Engineer: The target is a PilZ domain-containing protein from Pseudomonadota, possibly just one domain of it, and the binder is a nanobody.

Target sequence: MSKLRISRDSGYADRARKYTVMCEDKALGKIGNGESVEFDVPPGEKEVYLKVDWCRSNKVRINVPTEGTAQLSGGSNLRGPRIMLAIVYVLFKPHDYLWLTAKAD

Starting nanobody: DVQLVESGGGLVQPGGSLRLSCAASGFGFGVIVEGWFRQAPGKEREFIGAILVSSGQLFYAISEKGRFTISRDNSKNTLYLQMNSLRPEDTAVYYCAKIVYTLHGGLQVYMYWGQGTLVTVSS

In silico complex, binder last:
């Protein structure tokens, strides 16, 4: 069974709200602060990103192995109660508000 | 409870002008930014400009500065976008937005959108 595993870094930003895990522009589910979630997906190359409100992460292309698990880690680039930085992301860099990266196998 | 309603869109010839309005209701404290975005057919929604509520400071992202001007009438709780020297590539649905923040459970920033008003620039 082919799986996609996402771990969300624990942080101050968005502690009370979940990010949507997007795969091939379809929502797979949501991930809360500090959580790890797994999704059953077809094997092959997938484009994955995280989304919250009108913002998202960089998009990551990852190969999901047949009978294996592809792993990713993500979170917010916003640290602490930096309201002005949050505004900069939302207005000018909404696709950089979150980050997502593949974990090495 | 919160509502944003855009108005003032329509058909205009190239070189013409329009003034868009965004009436707001139901918002309390916590609004930090008020702004305008647009979305052309087949494209992602893009930032036009905004006003920072605390200082009145204006920010514009569009490279063709000087054609669009944002203003606010606090007595009417209404945000305006004055668009001059309009071009066919300005054809889009124009949205007003408010950014609200809270610190309950960490810093969280929310966008509230109106339904949009269509601007068509065509001969």

Where is the site?

Analyst: It spans a hydrophobic helical stretch of the target, including Ile83, Ile87, Val90, Leu91 and Phe92, and loops carrying Tyr12 through Arg17, Asp53 and Trp54. The nanobody's CDR1 meets the helical stretch, its framework covers target Trp54, Leu91 and Phe92, and CDR3 reaches both helix and loops. Numbering is sequential along each chain and follows no antibody scheme. Every structure and change in binding here is a prediction, not a measurement.

Engineer: The first trial changes binder Gly106 to Ser and Gln108 to Glu. Does that loosen its hold on the target?

Analyst: Yes, the predicted hold is reduced. Both new residues hydrogen-bond to the target backbone around Arg15, but binder Gly105 loses its backbone bonds to target Arg15 and Ala16, and Glu108 lies near the similarly charged target Asp14. These mixed changes point to no single cause. The starting design remains the parent, the best so far, on which each trial builds.

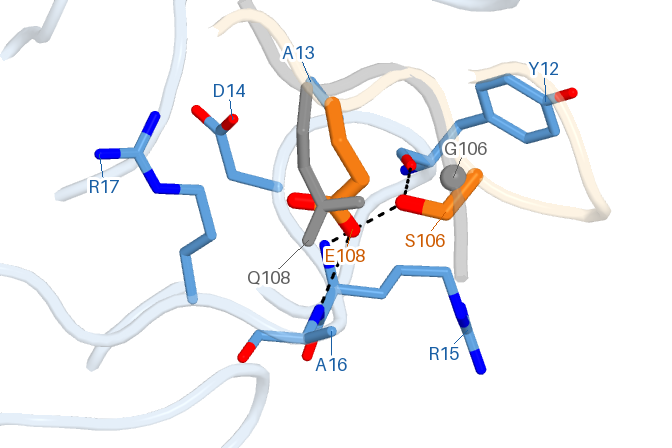
Gly106 to Ser and Gln108 to Glu beside target Tyr12 through Arg17, with old side chains gray, new ones orange and target residues blue. These views use one predicted model apiece and draw its polar contacts as dashes; a bond that most other predictions lack is treated as absent in the text.

Engineer: Rate Leu107 to Val with Val109 to Trp, in CDR3, for affinity.

Analyst: Strongly negative, by prediction. In the parent, Leu107 nestles among target Tyr12, Leu78 and Pro81 through Ile83, while the Val109 backbone bonds to target Arg17. The variant has no reliable placement. Shorter valine may underfill that niche, or tryptophan may be too bulky.

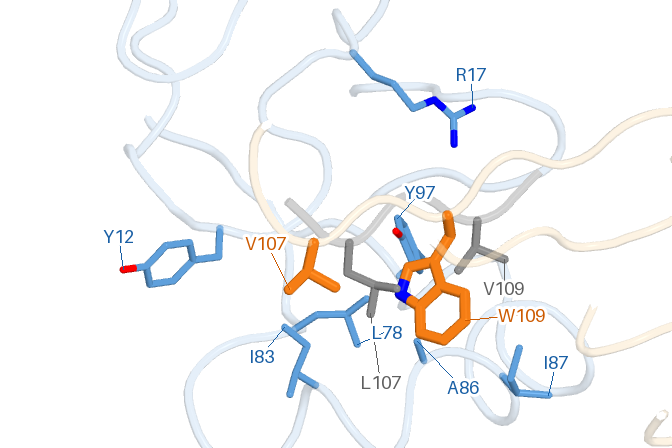
Leu107 to Val and Val109 to Trp, with target Tyr12, Arg17, Leu78 and Ile83.

Engineer: How does Ile32 to Met in CDR1, with Met111 to Phe in CDR3, rank against the parent?

Analyst: Below it in predicted binding. Met32 gives up isoleucine's contact with target Ile87. Phe111 still covers target Trp54 and Val90, but its backbone no longer bonds to target Asp53, which bonds to binder Trp113 instead. Binder Ile99 and Tyr101 also lose helix contacts, so thinner packing there may be the cost.

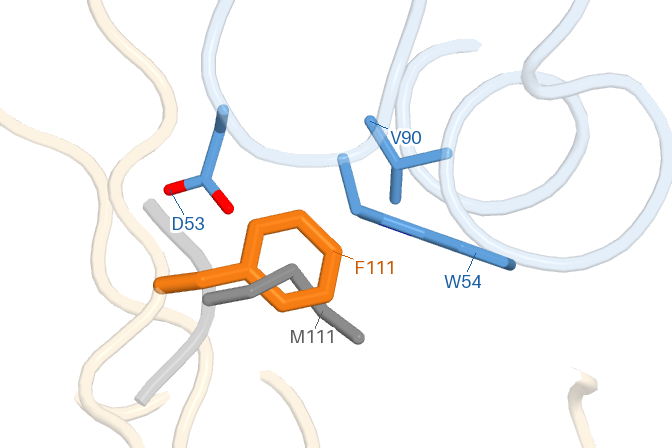
Met111 to Phe, with target Asp53, Trp54 and Val90.

Engineer: Verdict on Tyr101 to Phe with Gly106 to Ser, both in CDR3?

Analyst: Predicted to be beneficial, and this becomes the parent. Tyr101 touches only target Ile83, whereas Phe101 also reaches Ala86, Ile87 and Val90. Dropping the hydroxyl plausibly lets the ring settle on this nonpolar surface. Ser106 rests against target Arg15, which glycine only grazes. Binder Val31 and Phe59 gain helix contacts, while Ile32 and Ile99 give some up. Neither substitution can take the credit alone.

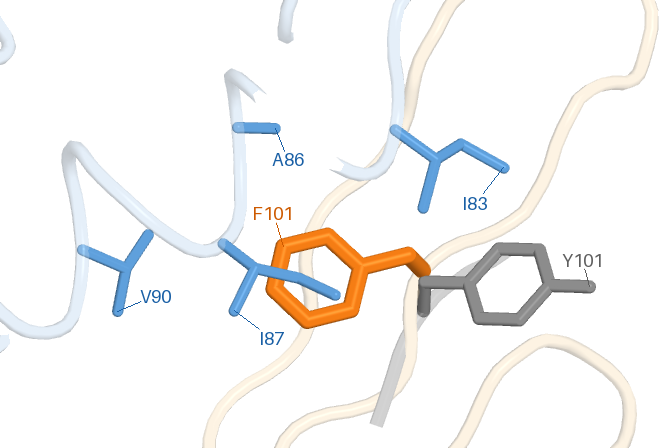
Tyr101 to Phe, with target Ile83, Ala86, Ile87 and Val90.

Engineer: Is Val33 to Leu in CDR1, with Met111 to Arg, predicted to strengthen or weaken binding?

Analyst: To weaken it greatly, with no dependable bound arrangement. In the parent, Val33 touches target Ile87, and Met111 lies against target Asp53, Trp54 and Val90. Arginine could in principle pair with the aspartate, but its charge may be costly between the hydrophobic neighbours. Leucine may also crowd the helix.

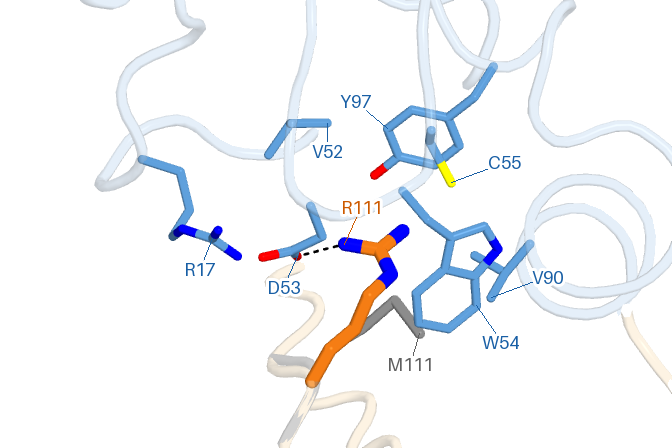
Met111 to Arg, with target Arg17, Asp53, Trp54 and Val90.

Engineer: Does Val31 to Phe in CDR1, with Gly105 to Val in CDR3, reduce the hold?

Analyst: Yes, the modelled hold drops sharply, and the binder's position becomes uncertain. The parent's Val31 sits against target Ile83, and Gly105 brushes target Tyr12. A ring may be too large at the former, or the loop may need a backbone shape that glycine adopts more easily than valine.

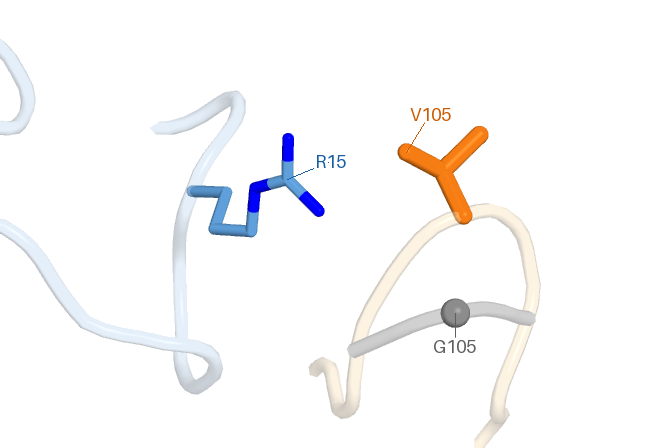
Gly105 to Val, with target Arg15.

Engineer: Is Leu107 to His with Gln108 to Gly positive, negative or null for affinity?

Analyst: Very negative, as computed, with no trustworthy new contacts to inspect. The parent's Leu107 pairs its backbone with target Tyr12 and Asp14 and fits against target Tyr12, Ala13 and Leu78. Histidine may be too polar there. Gln108 makes little contact, but glycine could slacken the loop.

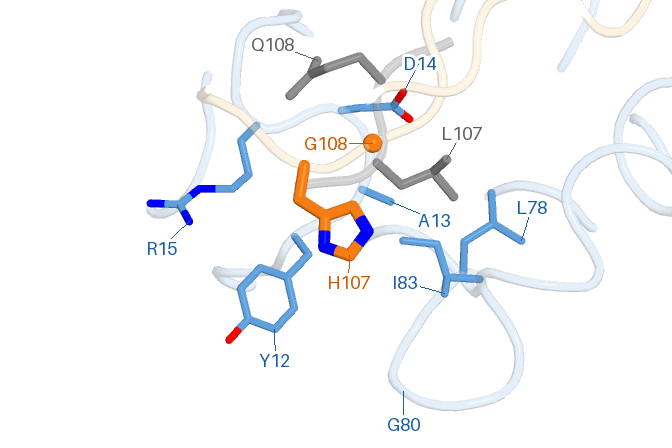
Leu107 to His and Gln108 to Gly, with target Tyr12 through Arg15 and Leu78.

Engineer: Where does Leu52 to Val in CDR2, with Leu107 to Arg, rank?

Analyst: Far below the parent in predicted binding, and without a settled pose. Leu52 only skims target Met84, so suspicion falls more on arginine, which brings a charge to where Leu107 meets target Tyr12 and Leu78.

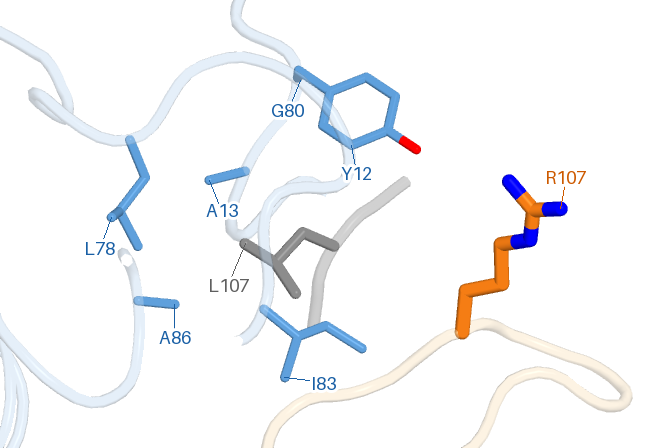
Leu107 to Arg laid onto the parent's pose, with target Tyr12, Ala13, Leu78 and Ile83.

Engineer: Verdict on Val33 to Ile with Leu52 to Val?

Analyst: Neutral in the prediction, so the parent stays. Ile33 keeps valine's contact with target Ile87, Val52 makes no lasting contact, and binder Ala50 loses touch with target Leu91. Since Val52 is tolerated here, Arg107 looks the likelier cause of the previous loss.

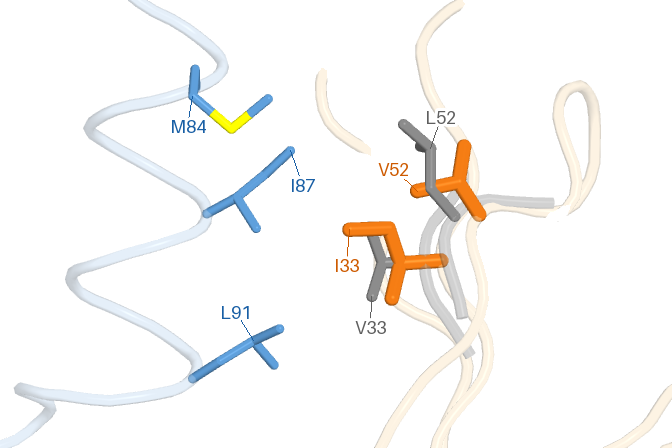
Val33 to Ile and Leu52 to Val, with target Met84, Ile87 and Leu91.

Engineer: Should Ile99 to Leu with Gly105 to Arg, in CDR3, strengthen or weaken binding?

Analyst: It is predicted to weaken it severely, leaving the complex poorly defined. Ile99 rests on target Val90, and leucine's different branching may spoil that fit. Alternatively, the loop may depend on Gly105 despite its faint contact, as both trials replacing it fare badly.

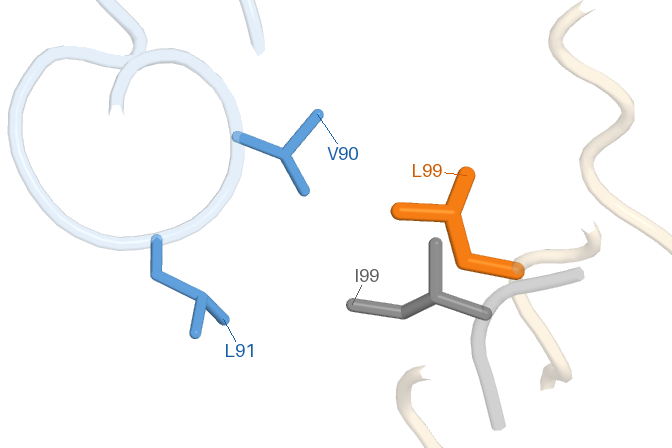
Ile99 to Leu, with target Val90 and Leu91.

Engineer: Does Phe59 to Val in CDR2, with Gln108 to Val, loosen the hold?

Analyst: Yes, the expected hold is much weaker, and no clear pose emerges. Phe59 spans target Ile87, Leu91 and Phe92, a patch valine is probably too small to cover. Gln108 has little contact to lose, though a branched replacement could strain its loop.

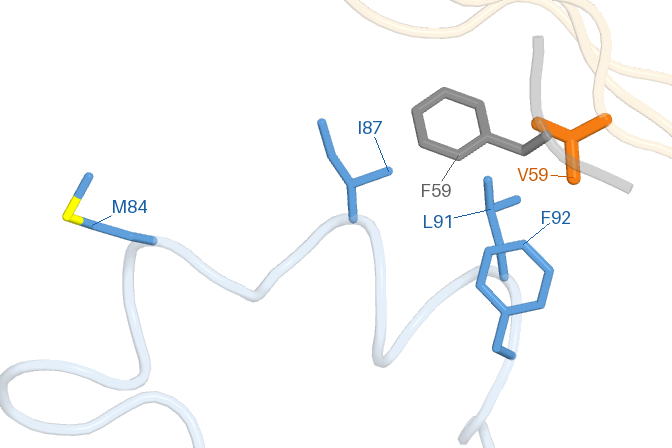
Phe59 to Val, with target Met84, Ile87, Leu91 and Phe92.

Engineer: Rate Phe59 to Gly with Phe101 to Leu.

Analyst: Strongly negative for predicted affinity. Together the parent's rings cover the target's helical face from Ile83 to Phe92. The variant cannot be placed reliably, plausibly because deleting one side chain and shrinking the other removes too much hydrophobic contact.

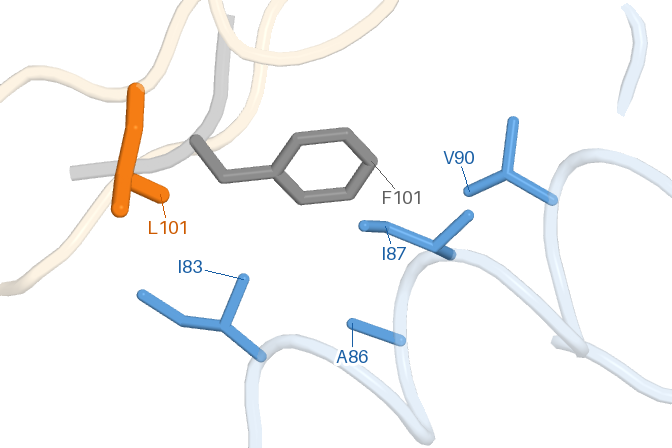
Phe101 to Leu laid onto the parent's pose, with target Ile83, Ala86, Ile87 and Val90.

Engineer: How does His104 to Gly with Gln108 to Asp, in CDR3, compare with the parent?

Analyst: Level in predicted binding, so it is not carried forward. Neither residue at binder position 104 engages the target steadily. Asp108 sits near the negative target Asp14, and binder Leu107 loses contact with target Ala13. An acid at 108 thus seems tolerable despite the like charge.

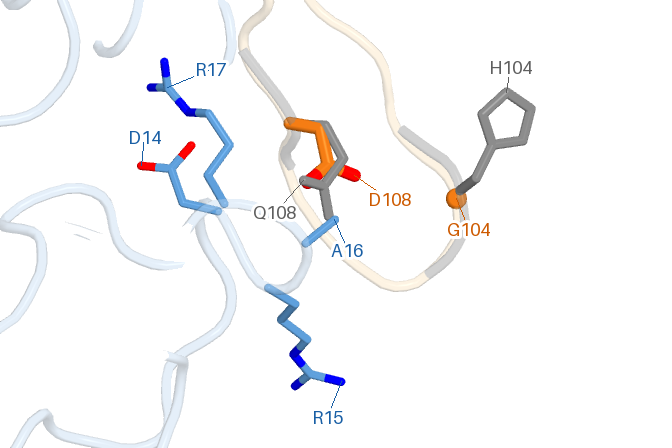
His104 to Gly and Gln108 to Asp, with target Asp14 through Arg17.

Engineer: Verdict on Leu52 to Pro with Ser106 to Phe?

Analyst: Highly detrimental by prediction, with the docking left unresolved. Leu52 hardly reaches target Met84, but proline restricts the backbone and could distort CDR2. Ser106 lies against target Arg15, where a large ring may not fit.

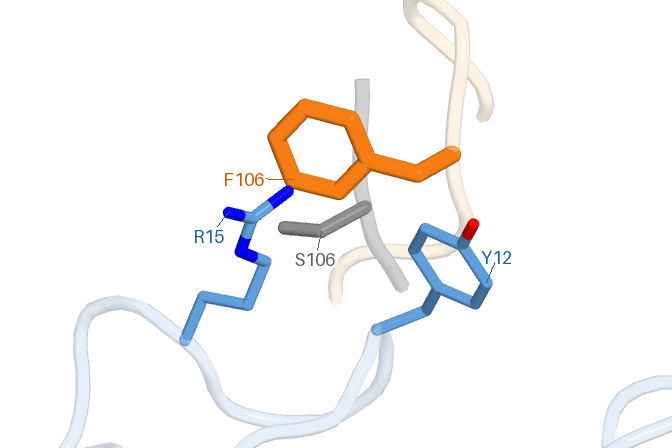
Ser106 to Phe, with target Tyr12 and Arg15.

Engineer: Does Val31 to Ile with Phe101 to Trp strengthen or weaken binding?

Analyst: It is predicted to weaken it greatly, and yields no convincing complex. The parent's Val31 and Phe101 both touch target Ile83, so enlarging them together may overfill that space. More hydrophobic bulk need not mean a better fit.

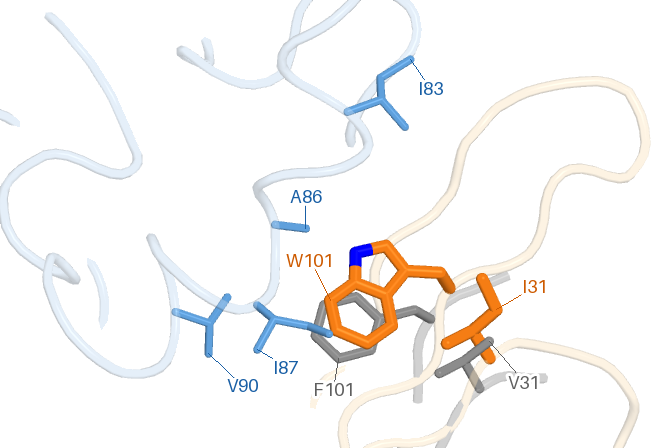
Val31 to Ile and Phe101 to Trp, with target Ile83, Ala86, Ile87 and Val90.

Engineer: Is the hold reduced by Leu107 to Arg with Gln108 to Phe?

Analyst: Yes, the computed hold falls steeply, and the new contacts are uncertain. Arginine again replaces the leucine lying against target Tyr12 and Leu78. If that is the trouble, a ring at the lightly engaged binder position 108 does not make up for it.

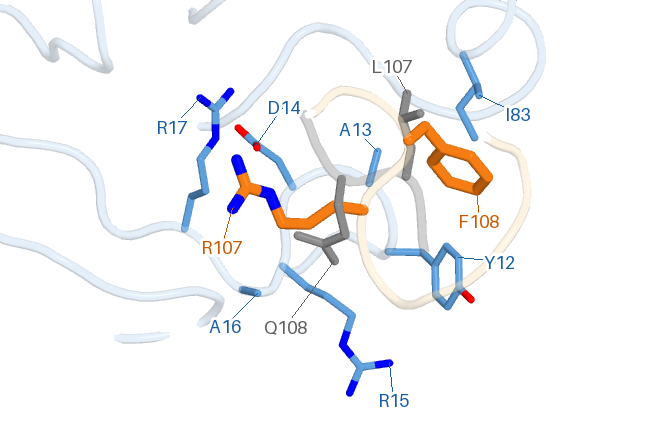
Leu107 to Arg and Gln108 to Phe, with target Tyr12 through Arg17 and Ile83.

Engineer: Rate Gln57 to Tyr in CDR2 with Leu107 to Arg.

Analyst: Very negative for modelled affinity, again with no definite pose. Gln57 only grazes target Met84. Arg107 now fares badly with three different partners, which suggests that the leucine's nonpolar fit matters, though no trial changes it alone.

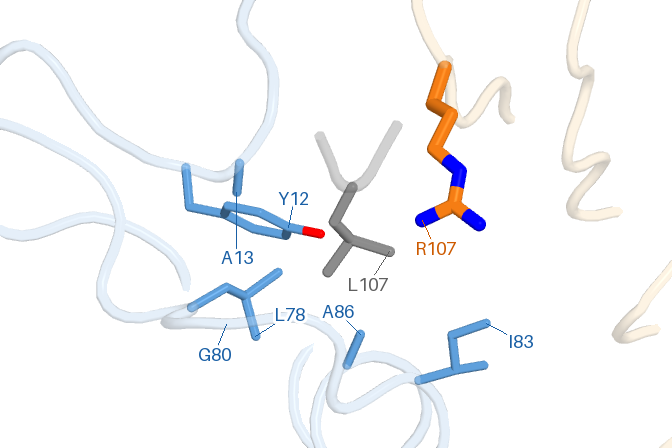
Leu107 to Arg laid onto the parent's pose, with target Tyr12, Ala13, Leu78 and Ile83.

Engineer: How does Gln108 to Glu with Tyr110 to Asn, in CDR3, rank?

Analyst: Above the parent in predicted binding, so it becomes the new parent. Where Gln108 only brushes the loop, Glu108 presses against target Asp14 and Ala16 and hydrogen-bonds to the backbone of target Arg15 and Ala16. Those bonds may outweigh repulsion from Asp14, and the shorter Asp108 does not make them. Binder position 110 has no stable contact before or after.

Yet Glu108 makes the same bonds in the first trial, which loses. There the glutamine it replaces is already well engaged, so the difference may lie in the parent, or in an indirect effect of Asn110.

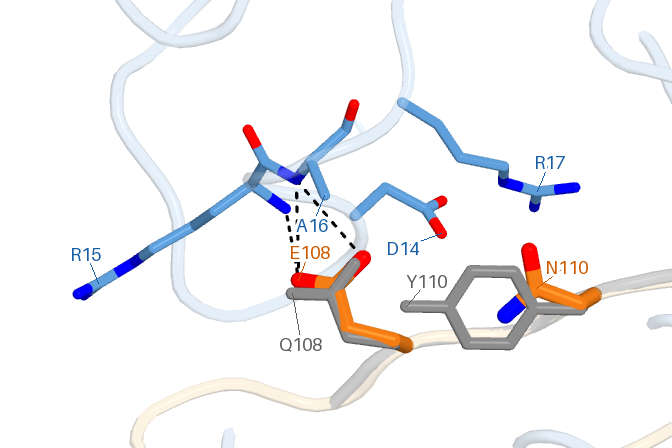
Gln108 to Glu and Tyr110 to Asn, with target Asp14 through Arg17.

Engineer: Verdict on Leu52 to Tyr with Phe101 to Tyr?

Analyst: Predicted to be highly detrimental, with no credible placement. Tyr101 returns a hydroxyl to the nonpolar patch of target Ile83, Ala86, Ile87 and Val90. But the starting design docks with Tyr101, so the bulkier Tyr52 may contribute, at a position that just skims target Ile87 in the parent.

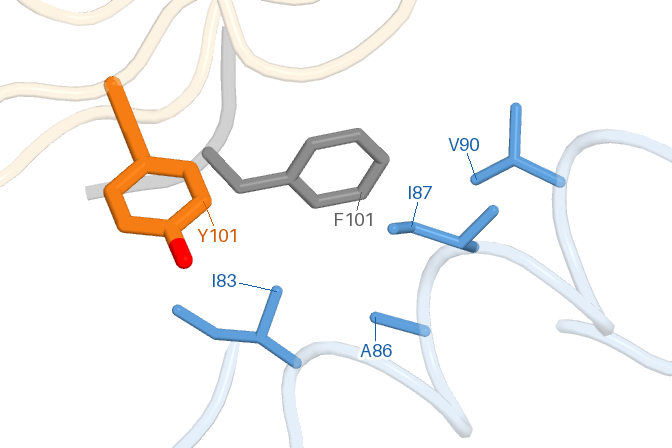
Phe101 to Tyr laid onto the parent's pose, with target Ile83, Ala86, Ile87 and Val90.

Engineer: Which design is best overall?

Analyst: The one carrying Tyr101 to Phe, Gly106 to Ser, Gln108 to Glu and Tyr110 to Asn. Its predicted binding is far better than the starting design's, and its interface is modelled with confidence.

Final nanobody: DVQLVESGGGLVQPGGSLRLSCAASGFGFGVIVEGWFRQAPGKEREFIGAILVSSGQLFYAISEKGRFTISRDNSKNTLYLQMNSLRPEDTAVYYCAKIVFTLHGSLEVNMYWGQGTLVTVSS

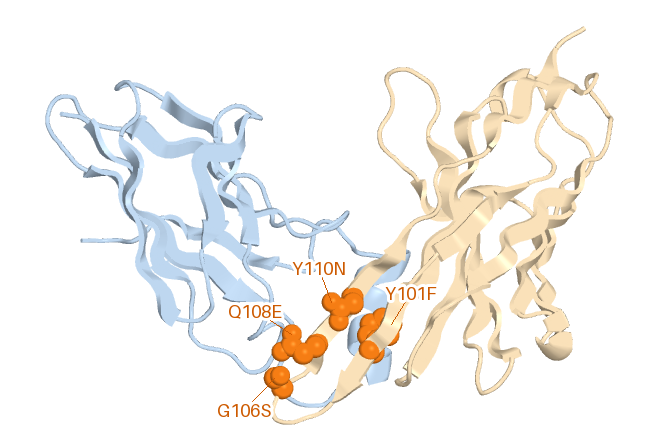
The whole final complex, with the target pale blue, the binder pale orange and side chains that differ from the start as orange spheres.

Engineer: What does this target want from a binder?

Analyst: The predictions favor closely fitted hydrophobic cover for its helical stretch: phenylalanine at binder positions 59 and 101, supported by aliphatic Val31, Val33 and Ile99. Binder Phe37, Phe47, Met111 and Trp113 surround target Trp54.

Along the target loop from Tyr12 to Arg17, they favor binder Leu107 for nonpolar packing and backbone pairing, preceded by flexible Gly105 and small Ser106. Glu108, alongside Phe101 and Asn110, supplies a side chain long enough to bond to the target backbone. Binder position 33 appears to tolerate isoleucine, 52 valine and 104 glycine.

They disfavor arginine at binder positions 107 or 111, other replacements of Leu107, shrinking the rings at 59 and 101, and added bulk at 31, 101, 105 or 106. Because every substitution comes paired with another, each preference at a single position remains an inference.